# Nanobody substitutions against a UPF0033 domain-containing protein

The target was a UPF0033 domain-containing protein from the Terrabacteria group.

Target sequence: MVVDADGLLCPEPIVRLAAAIRQARVGQLIEISATDPGMLADAPAWAHVTRHEILGQRSEGERHIFWIRKVHD

Starting nanobody, numbered sequentially: EVQLLESGGGLVQPGGSLRLSCAASGRTISGYSMAWFRQAPGKERELVSEISSFGYTNYADSVKGRFTISRDNSKNTLYLQMNSLKPEDTAVYYCNANDYDGGRSSEYWGQGTLVTVSS

Predicted starting complex, target first:
């Protein structure tokens, strides 16, 4: 599942991520791209609080990509 | 709308190799997460491998080290290189594309290609 949150500011990237997770299958990979530097802290914190698995992240300039696995409903 | 067409299936002996192709039409695949699923007779469809739009890859444990997923955005095509094939790999293999746009998930499936691994 590819989620584009580039150009969005807090809290919109997390809102979009949460909405995407609700539609994902358990076990599904979610890839979210964001340009808000707040996502560097917010995405890992959200994955921790919701108990989904963060698989990795990569930054390409101002773009931050996060890979998250939906692990429960 | 994305249309997906798999090819490259066939009969192969154990230890053999096959390369599956999934040709996409209607839209470019560059913005999609792509996957291969398989379904053996009497079993549930299972994820074999996936590749994200930014190149993150994942494999089912049963195929790690034997199968390689790749994509060629210039040819609008997804591939699965299958090496060291086993009878347990016998299944119909399906190409999958998924996207999340406008608050909605969208998912597209091919019709499948049969892979038979038998001596």
């Amino acid at each position: 599942m590819v989620v584009d949150a580039d150009g969005l500011l807090c809290p919109e990237p997390i809102v979009r991520l949460a909405a995407a997770i609700r539609q994902a299958r358990v076990g599904q990979l979610i890839e979210i791209s964001a340009t808000d530097p707040g996502m560097l802290a917010d995405a890992p914190a959200w994955a921790h609080v919701t108990r989904h698995e963060i698989l990795g992240q990569r930054s390409e300039g101002e773009r931050h990509i996060f890979w998250i696995r939906k692990v429960h409903d | 709308e994305v249309q997906l067409l798999e090819s490259g299936g066939g009969l192969v002996q154990p230890g053999g190799s096959l390369r599956l192709s999934c040709a996409a039409s209607g839209r470019t695949i560059s913005g999609y997460s792509m996957a291969w699923f398989r379904q053996a007779p009497g079993k549930e469809r299972e994820l074999v491998s996936e590749i994200s739009s930014f190149g993150y890859t994942n494999y089912a444990d049963s195929v790690k080290g034997r199968f390689t997923i790749s994509r060629d955005n210039s040819k609008n095509t997804l591939y699965l290189q299958m090496n060291s094939l086993k009878p347990e790999d016998t299944a119909v293999y399906y190409c999958n594309a998924n996207d999340y746009d406008g608050g909605r998930s969208s998912e597209y499936w091919g019709q499948g290609t049969l892979v038979t691994v038998s001596s």

All structures and binding outcomes here are predictions, with no experimental measurements behind them.

## Y56F

With Y56F, predicted binding came out weaker than for the starting design. In CDR2, Y56 lay against target strand residues L29, L55 and W67, and phenylalanine kept those contacts. The contacts did not explain why removing the hydroxyl hurt.

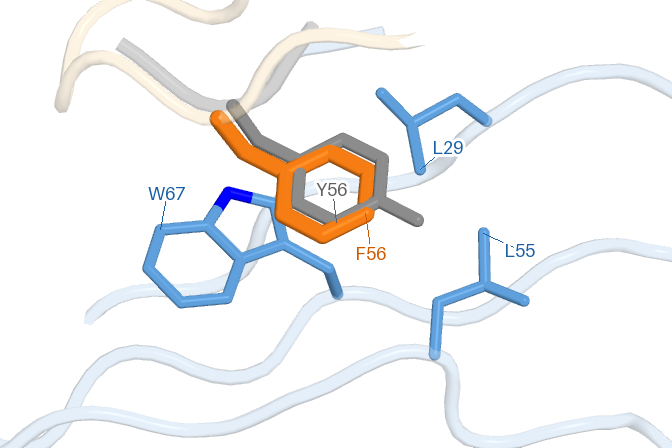
Y56F beside target L29, L55 and W67, with the old side chain gray, the new one orange and target residues blue. Only one of the repeated predictions is pictured each time, with dashes for its possible hydrogen bonds; the description keeps to bonds found in a majority of the models.

## Y32R + S53Q + F54V

In the model, Y32R + S53Q + F54V appeared to compromise binding severely, leaving no reliable pose. Binder Y32 had only grazed target V2, but S53 had hydrogen-bonded to target E31, and F54 had covered target E31, S33, R63 and I65. Disturbing this CDR2 pair was a plausible cause, though no substitution was isolated.

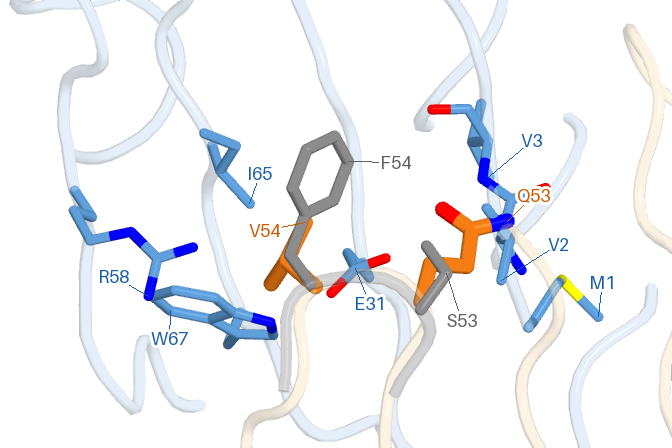
S53Q and F54V laid onto the earlier design's pose, near target E31, R58 and I65.

## Y100F

Modelled binding after Y100F moved upward relative to the starting design. In CDR3, Y100 had rested on target M1, V3 and helix residue A20. Phenylalanine kept these, reached target A19 and added a backbone-to-backbone hydrogen bond with target V2. Without its hydroxyl, the ring probably settled better into this nonpolar patch. Y100F was carried forward.

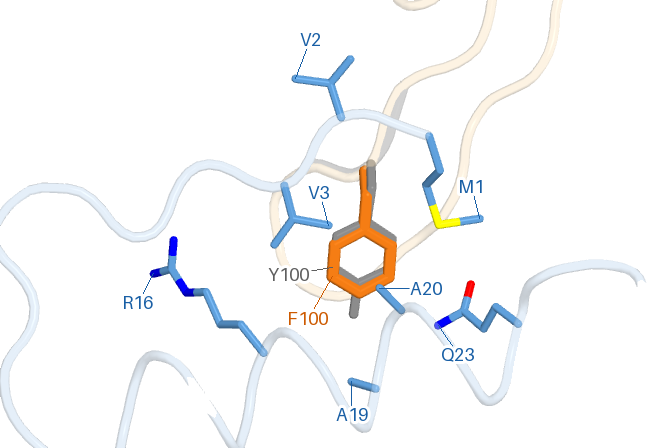
Y100F among target M1, V2, V3, A19 and A20.

## Y56F again

Y56F was evaluated again, now alongside F100, and the predicted effect was unfavorable. The ring still met target L29, L55 and W67, so the contacts again offered no explanation.

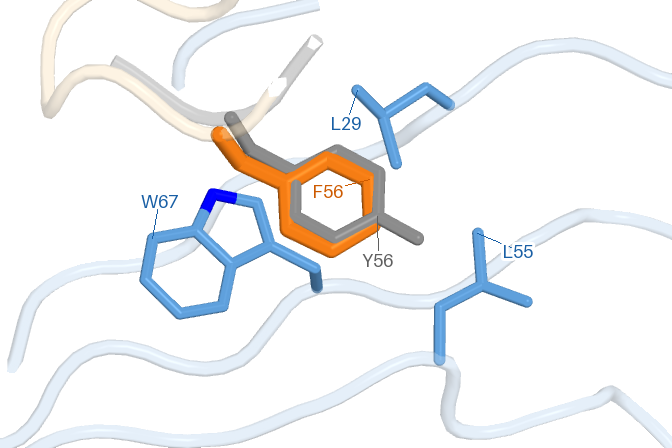
Y56F with target L29, L55 and W67.

## Y56V

With Y56V, the modelled complex seemed more loosely bound than the best design so far. Valine touched target L29 and W67 but not L55, suggesting it was too short to span the patch. Some contacts formed elsewhere, but binder E50 lost its salt bridge to target R69.

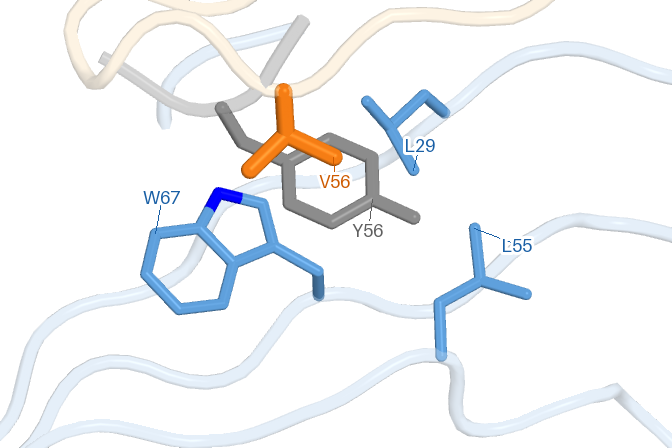
Y56V with target L29, L55 and W67.

## R104P

With R104P, predicted binding came out far weaker than for the best design so far. R104 in CDR3 had only brushed target Q23, and proline made no lasting contact. Farther away, binder F54 lost its backbone hydrogen bond to target R58. Proline restricts the backbone, so it may have reshaped the loop and shifted the whole binder.

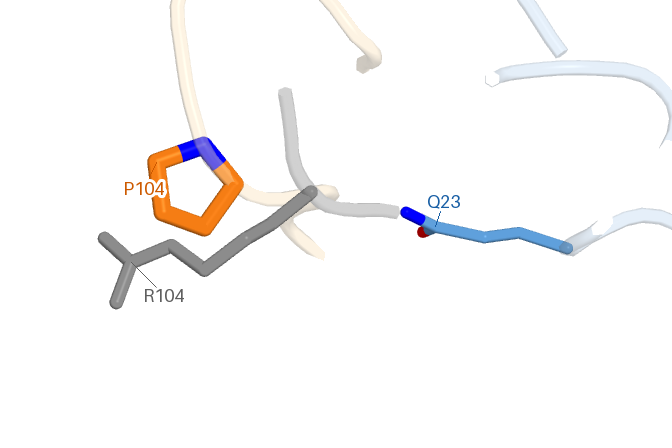
R104P near target Q23.

## S105R

In the model, S105R appeared to compromise binding. S105 in CDR3 had hydrogen-bonded to target Q23 through backbone and side chain. Arginine still bonded to Q23 and lay against target M1, but brought its positive charge close to target R25. That repulsion, along with the lost salt bridge from binder E50 to target R69, may have outweighed the added packing.

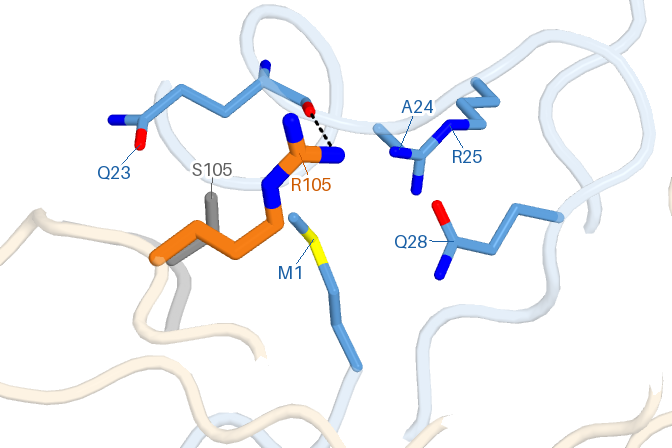
S105R near target M1, Q23 and R25.

## E50L + Y56D + E107K

Modelled binding after E50L + Y56D + E107K moved sharply downward, and no dependable pose emerged. Binder E50 and E107 had formed salt bridges with target R69 and R25, respectively. The variant removed one charge, reversed the other and put aspartate where Y56 had covered a hydrophobic patch. Any of these could have contributed.

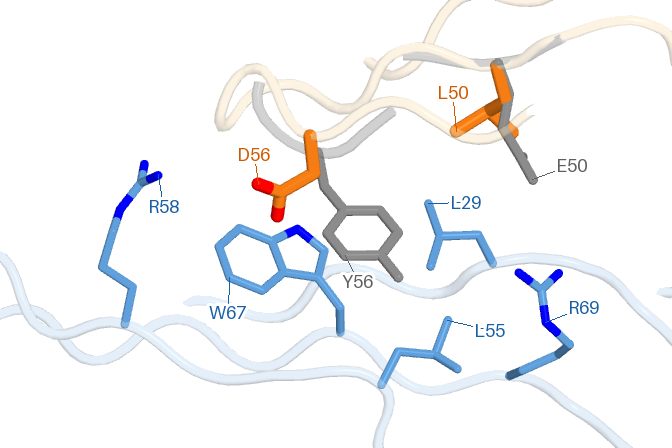
E50L and Y56D laid onto the earlier design's pose, near target L29, L55, W67 and R69.

## Y56E + F100L + G103Q

Y56E + F100L + G103Q was evaluated, and the prediction was strongly unfavorable, with no convincing placement of the binder. The aromatic rings at binder positions 56 and 100 were both removed from largely nonpolar patches. G103, whose backbone had bonded to target Q23, gained a side chain that may have constrained CDR3. Their effects could not be separated.

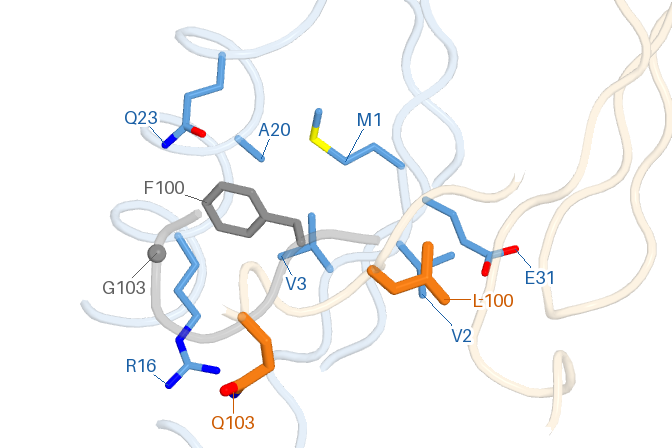
F100L and G103Q laid onto the earlier design's pose, near target V3, A20 and Q23.

## F54M

With F54M, the modelled complex seemed more loosely bound than the best design so far. Methionine kept the backbone hydrogen bonds to target E31 and R58 and most of the packing, but no longer touched target S33. Binder S53 also lost its backbone bond to E31. A flat ring probably supported this stretch of CDR2 better than a flexible chain.

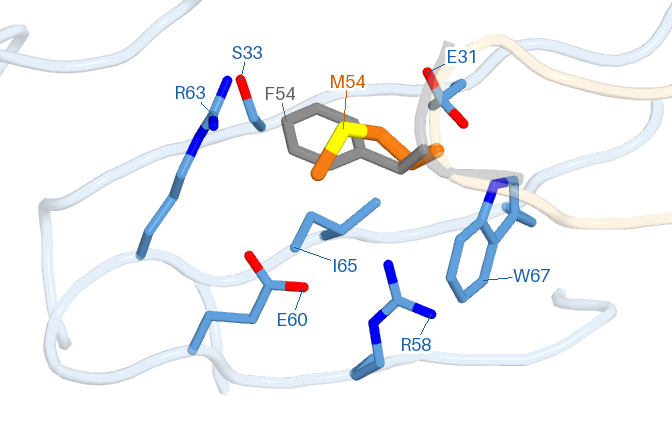
F54M among target E31, S33, R58, R63 and I65.

## S52Y

With S52Y, predicted binding came out far weaker, and the pose was unresolved. S52 in CDR2 had hydrogen-bonded to target E31 and W67. Tyrosine was probably too long to put its hydroxyl in the same place without displacing its neighbors.

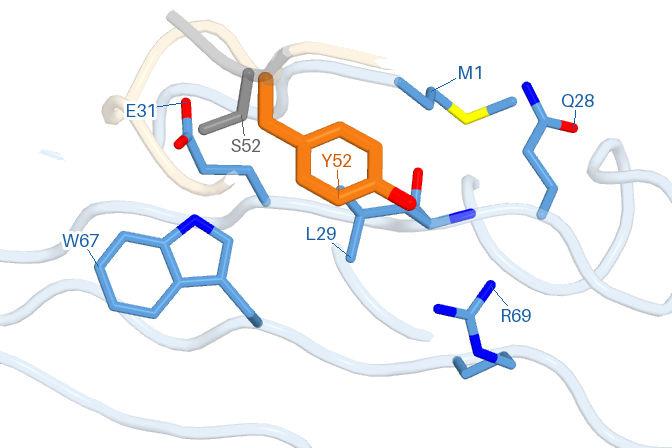
S52Y laid onto the earlier design's pose, near target L29, E31 and W67.

## F54E

In the model, F54E appeared to compromise binding. Glutamate formed salt bridges with target R58 and R63, but sat near the like charge of target E60 and lost the ring's packing on target S33 and R63. Backbone bonds from binder 54 to target R58 and binder S53 to target E31 also disappeared. The new charge pairs apparently could not replace the ring's fit.

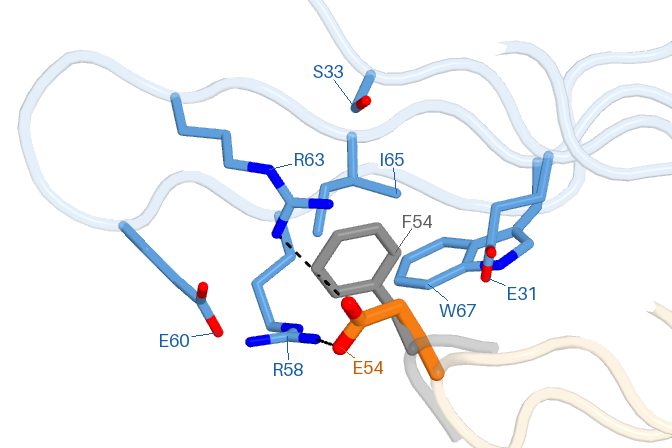
F54E among target E31, R58, E60, R63 and I65.

## Y32W

Modelled binding after Y32W moved steeply downward, with no trustworthy pose. Y32 in CDR1 had made only glancing contact with target V2, which did not account for so large a loss. The bigger ring may have disturbed the binder's own loops.

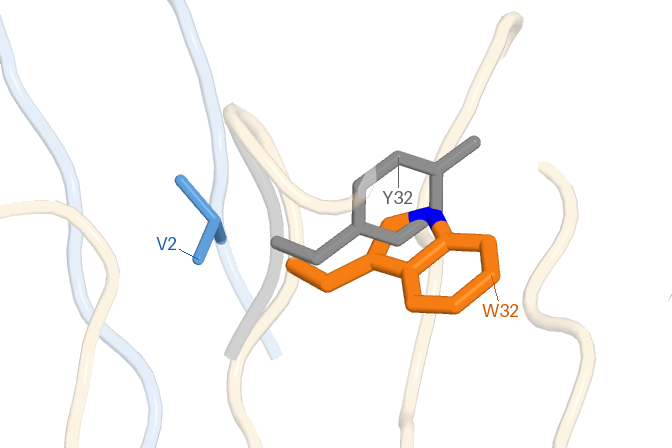
Y32W near target V2.

## Y56W + R104P + E107Q

Y56W + R104P + E107Q was evaluated, and the predicted effect was strongly unfavorable, with no settled pose. R104P had already fared very poorly alone. The larger ring at binder position 56, and the loss of the charge that paired with target R25, could not be judged separately.

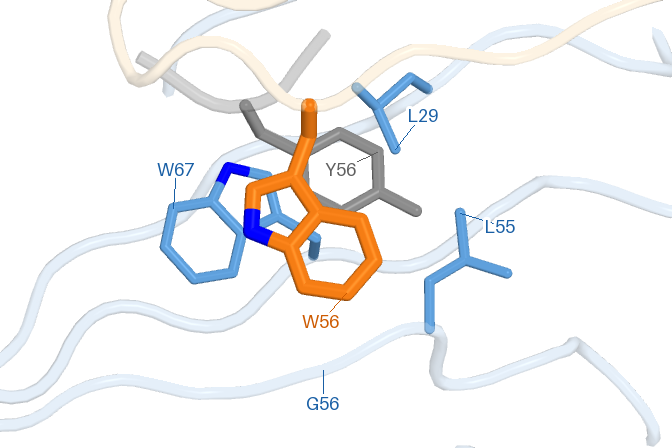
Y56W with target L29, L55 and W67.

## S52T + Y56F + D99T

With S52T + Y56F + D99T, the modelled complex seemed more tightly bound than the best design so far. Binder T52 preserved serine's hydrogen bonds to target E31 and W67 and added packing on L29 and W67, consistent with its extra methyl group. In CDR3, D99 had hardly met target M1 and V2, whereas T99 hydrogen-bonded to the V2 backbone. Binder F56 retained tyrosine's contacts.

Since Y56F alone had been unfavorable, the gain plausibly involved the threonines, but neither was tested alone. All three substitutions were carried forward.

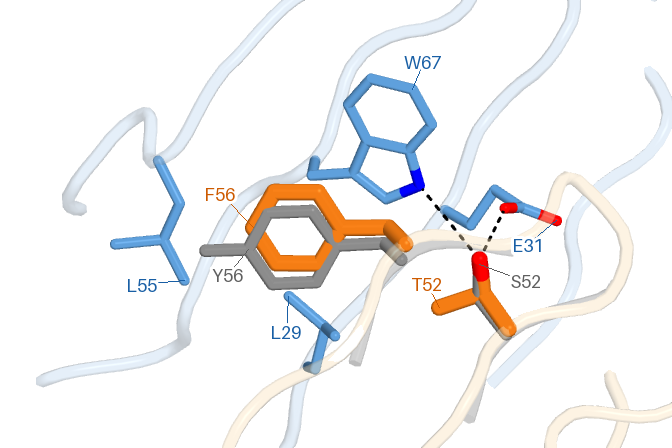
S52T and Y56F with target L29, E31, L55 and W67.

## S33F + T52R + R104T

With S33F + T52R + R104T, predicted binding came out far weaker than for the best design so far, with no credible pose. Binder S33 and R104 had only skimmed the target, while T52 had fitted closely against target L29, E31 and W67. Crowding by arginine would agree with the S52Y result, though the other substitutions may have contributed.

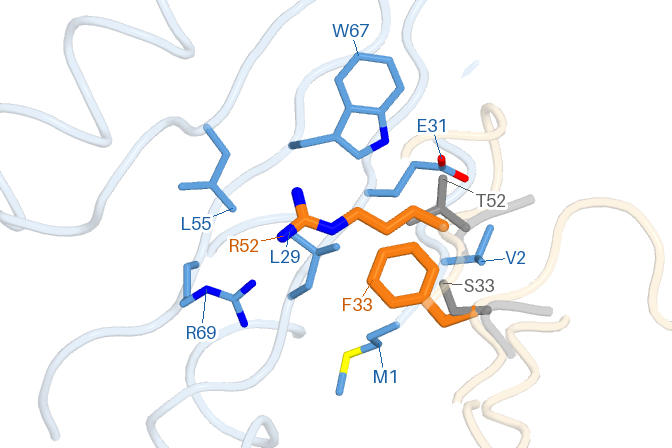
T52R and S33F laid onto the earlier design's pose, near target M1, V2, E31 and W67.

## S105A

In the model, S105A appeared to boost binding. Alanine gave up serine's side-chain hydrogen bond to target Q23 but kept the backbone one, and rested against target M1 and Q23. Binder S33 gained a hydrogen bond to the M1 backbone, and binder F100 reached target R16. A small nonpolar group probably let CDR3 seat closely, without the charge that arginine had introduced. S105A was carried forward.

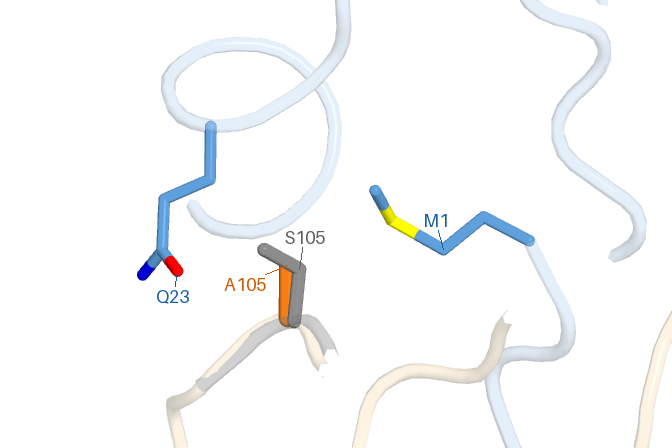
S105A beside target M1 and Q23.

## T52Y + N58W + F100M

Modelled binding after T52Y + N58W + F100M moved far downward from the best design so far. Binder Y52 bonded to the backbone of target L29 in place of threonine's bonds to E31 and W67. M100 kept most of phenylalanine's contacts but missed target R16, and W58, like N58, scarcely reached target R69. Binder E50 lost its salt bridge to R69. Bulk at position 52 was again a suspect, though not isolated here.

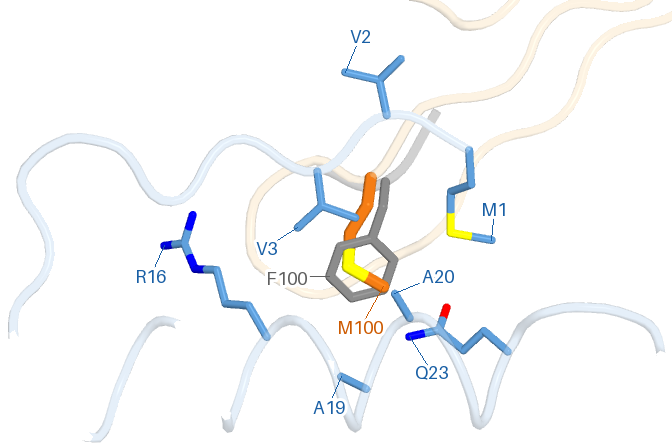
F100M among target M1, V2, V3, R16, A19 and A20.

## What this target wants from a binder

The best design overall carried S52T + Y56F + D99T + Y100F + S105A. It had a confidently modelled interface and was predicted to bind far better than the start.

Final sequence: EVQLLESGGGLVQPGGSLRLSCAASGRTISGYSMAWFRQAPGKERELVSEITSFGFTNYADSVKGRFTISRDNSKNTLYLQMNSLKPEDTAVYYCNANTFDGGRASEYWGQGTLVTVSS

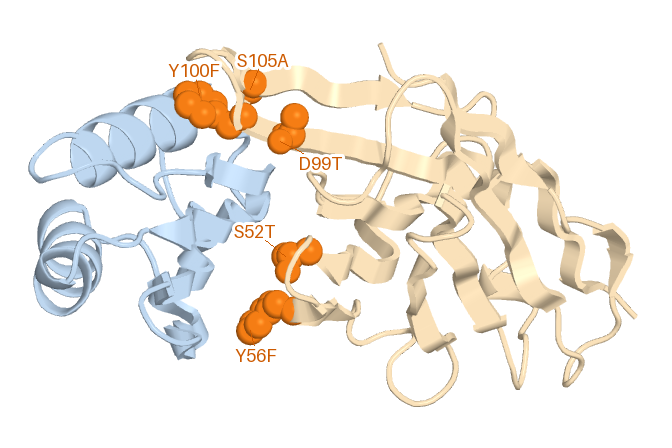
The final complex, with the target pale blue, the binder pale orange and the side chains that differ from the start as orange spheres.

Against the target's strands, the predictions favor a small hydroxyl side chain at binder position 52, bonding to target E31 and W67, with S53 also holding E31. They favor phenylalanine at 54 and an aromatic ring at 56 spanning target L29, L55 and W67. In single substitutions at 56, tyrosine outperformed phenylalanine.

In CDR3, they favor phenylalanine at 100, between the target's first strand and its helix, and alanine at 105 against target M1 and Q23. Binder N98 and T99 bonded to the backbone of target M1 and V2, and G103 to Q23. Binder E50 and E107, paired with target R69 and R25, look worth keeping, although neither was varied alone.

The predictions disfavor bulky side chains at binder position 52, methionine or glutamate at 54, valine at 56 and positive charge near target R25. Tryptophan at 32 and proline at 104 were also heavily disfavored, so even positions with little target contact call for care.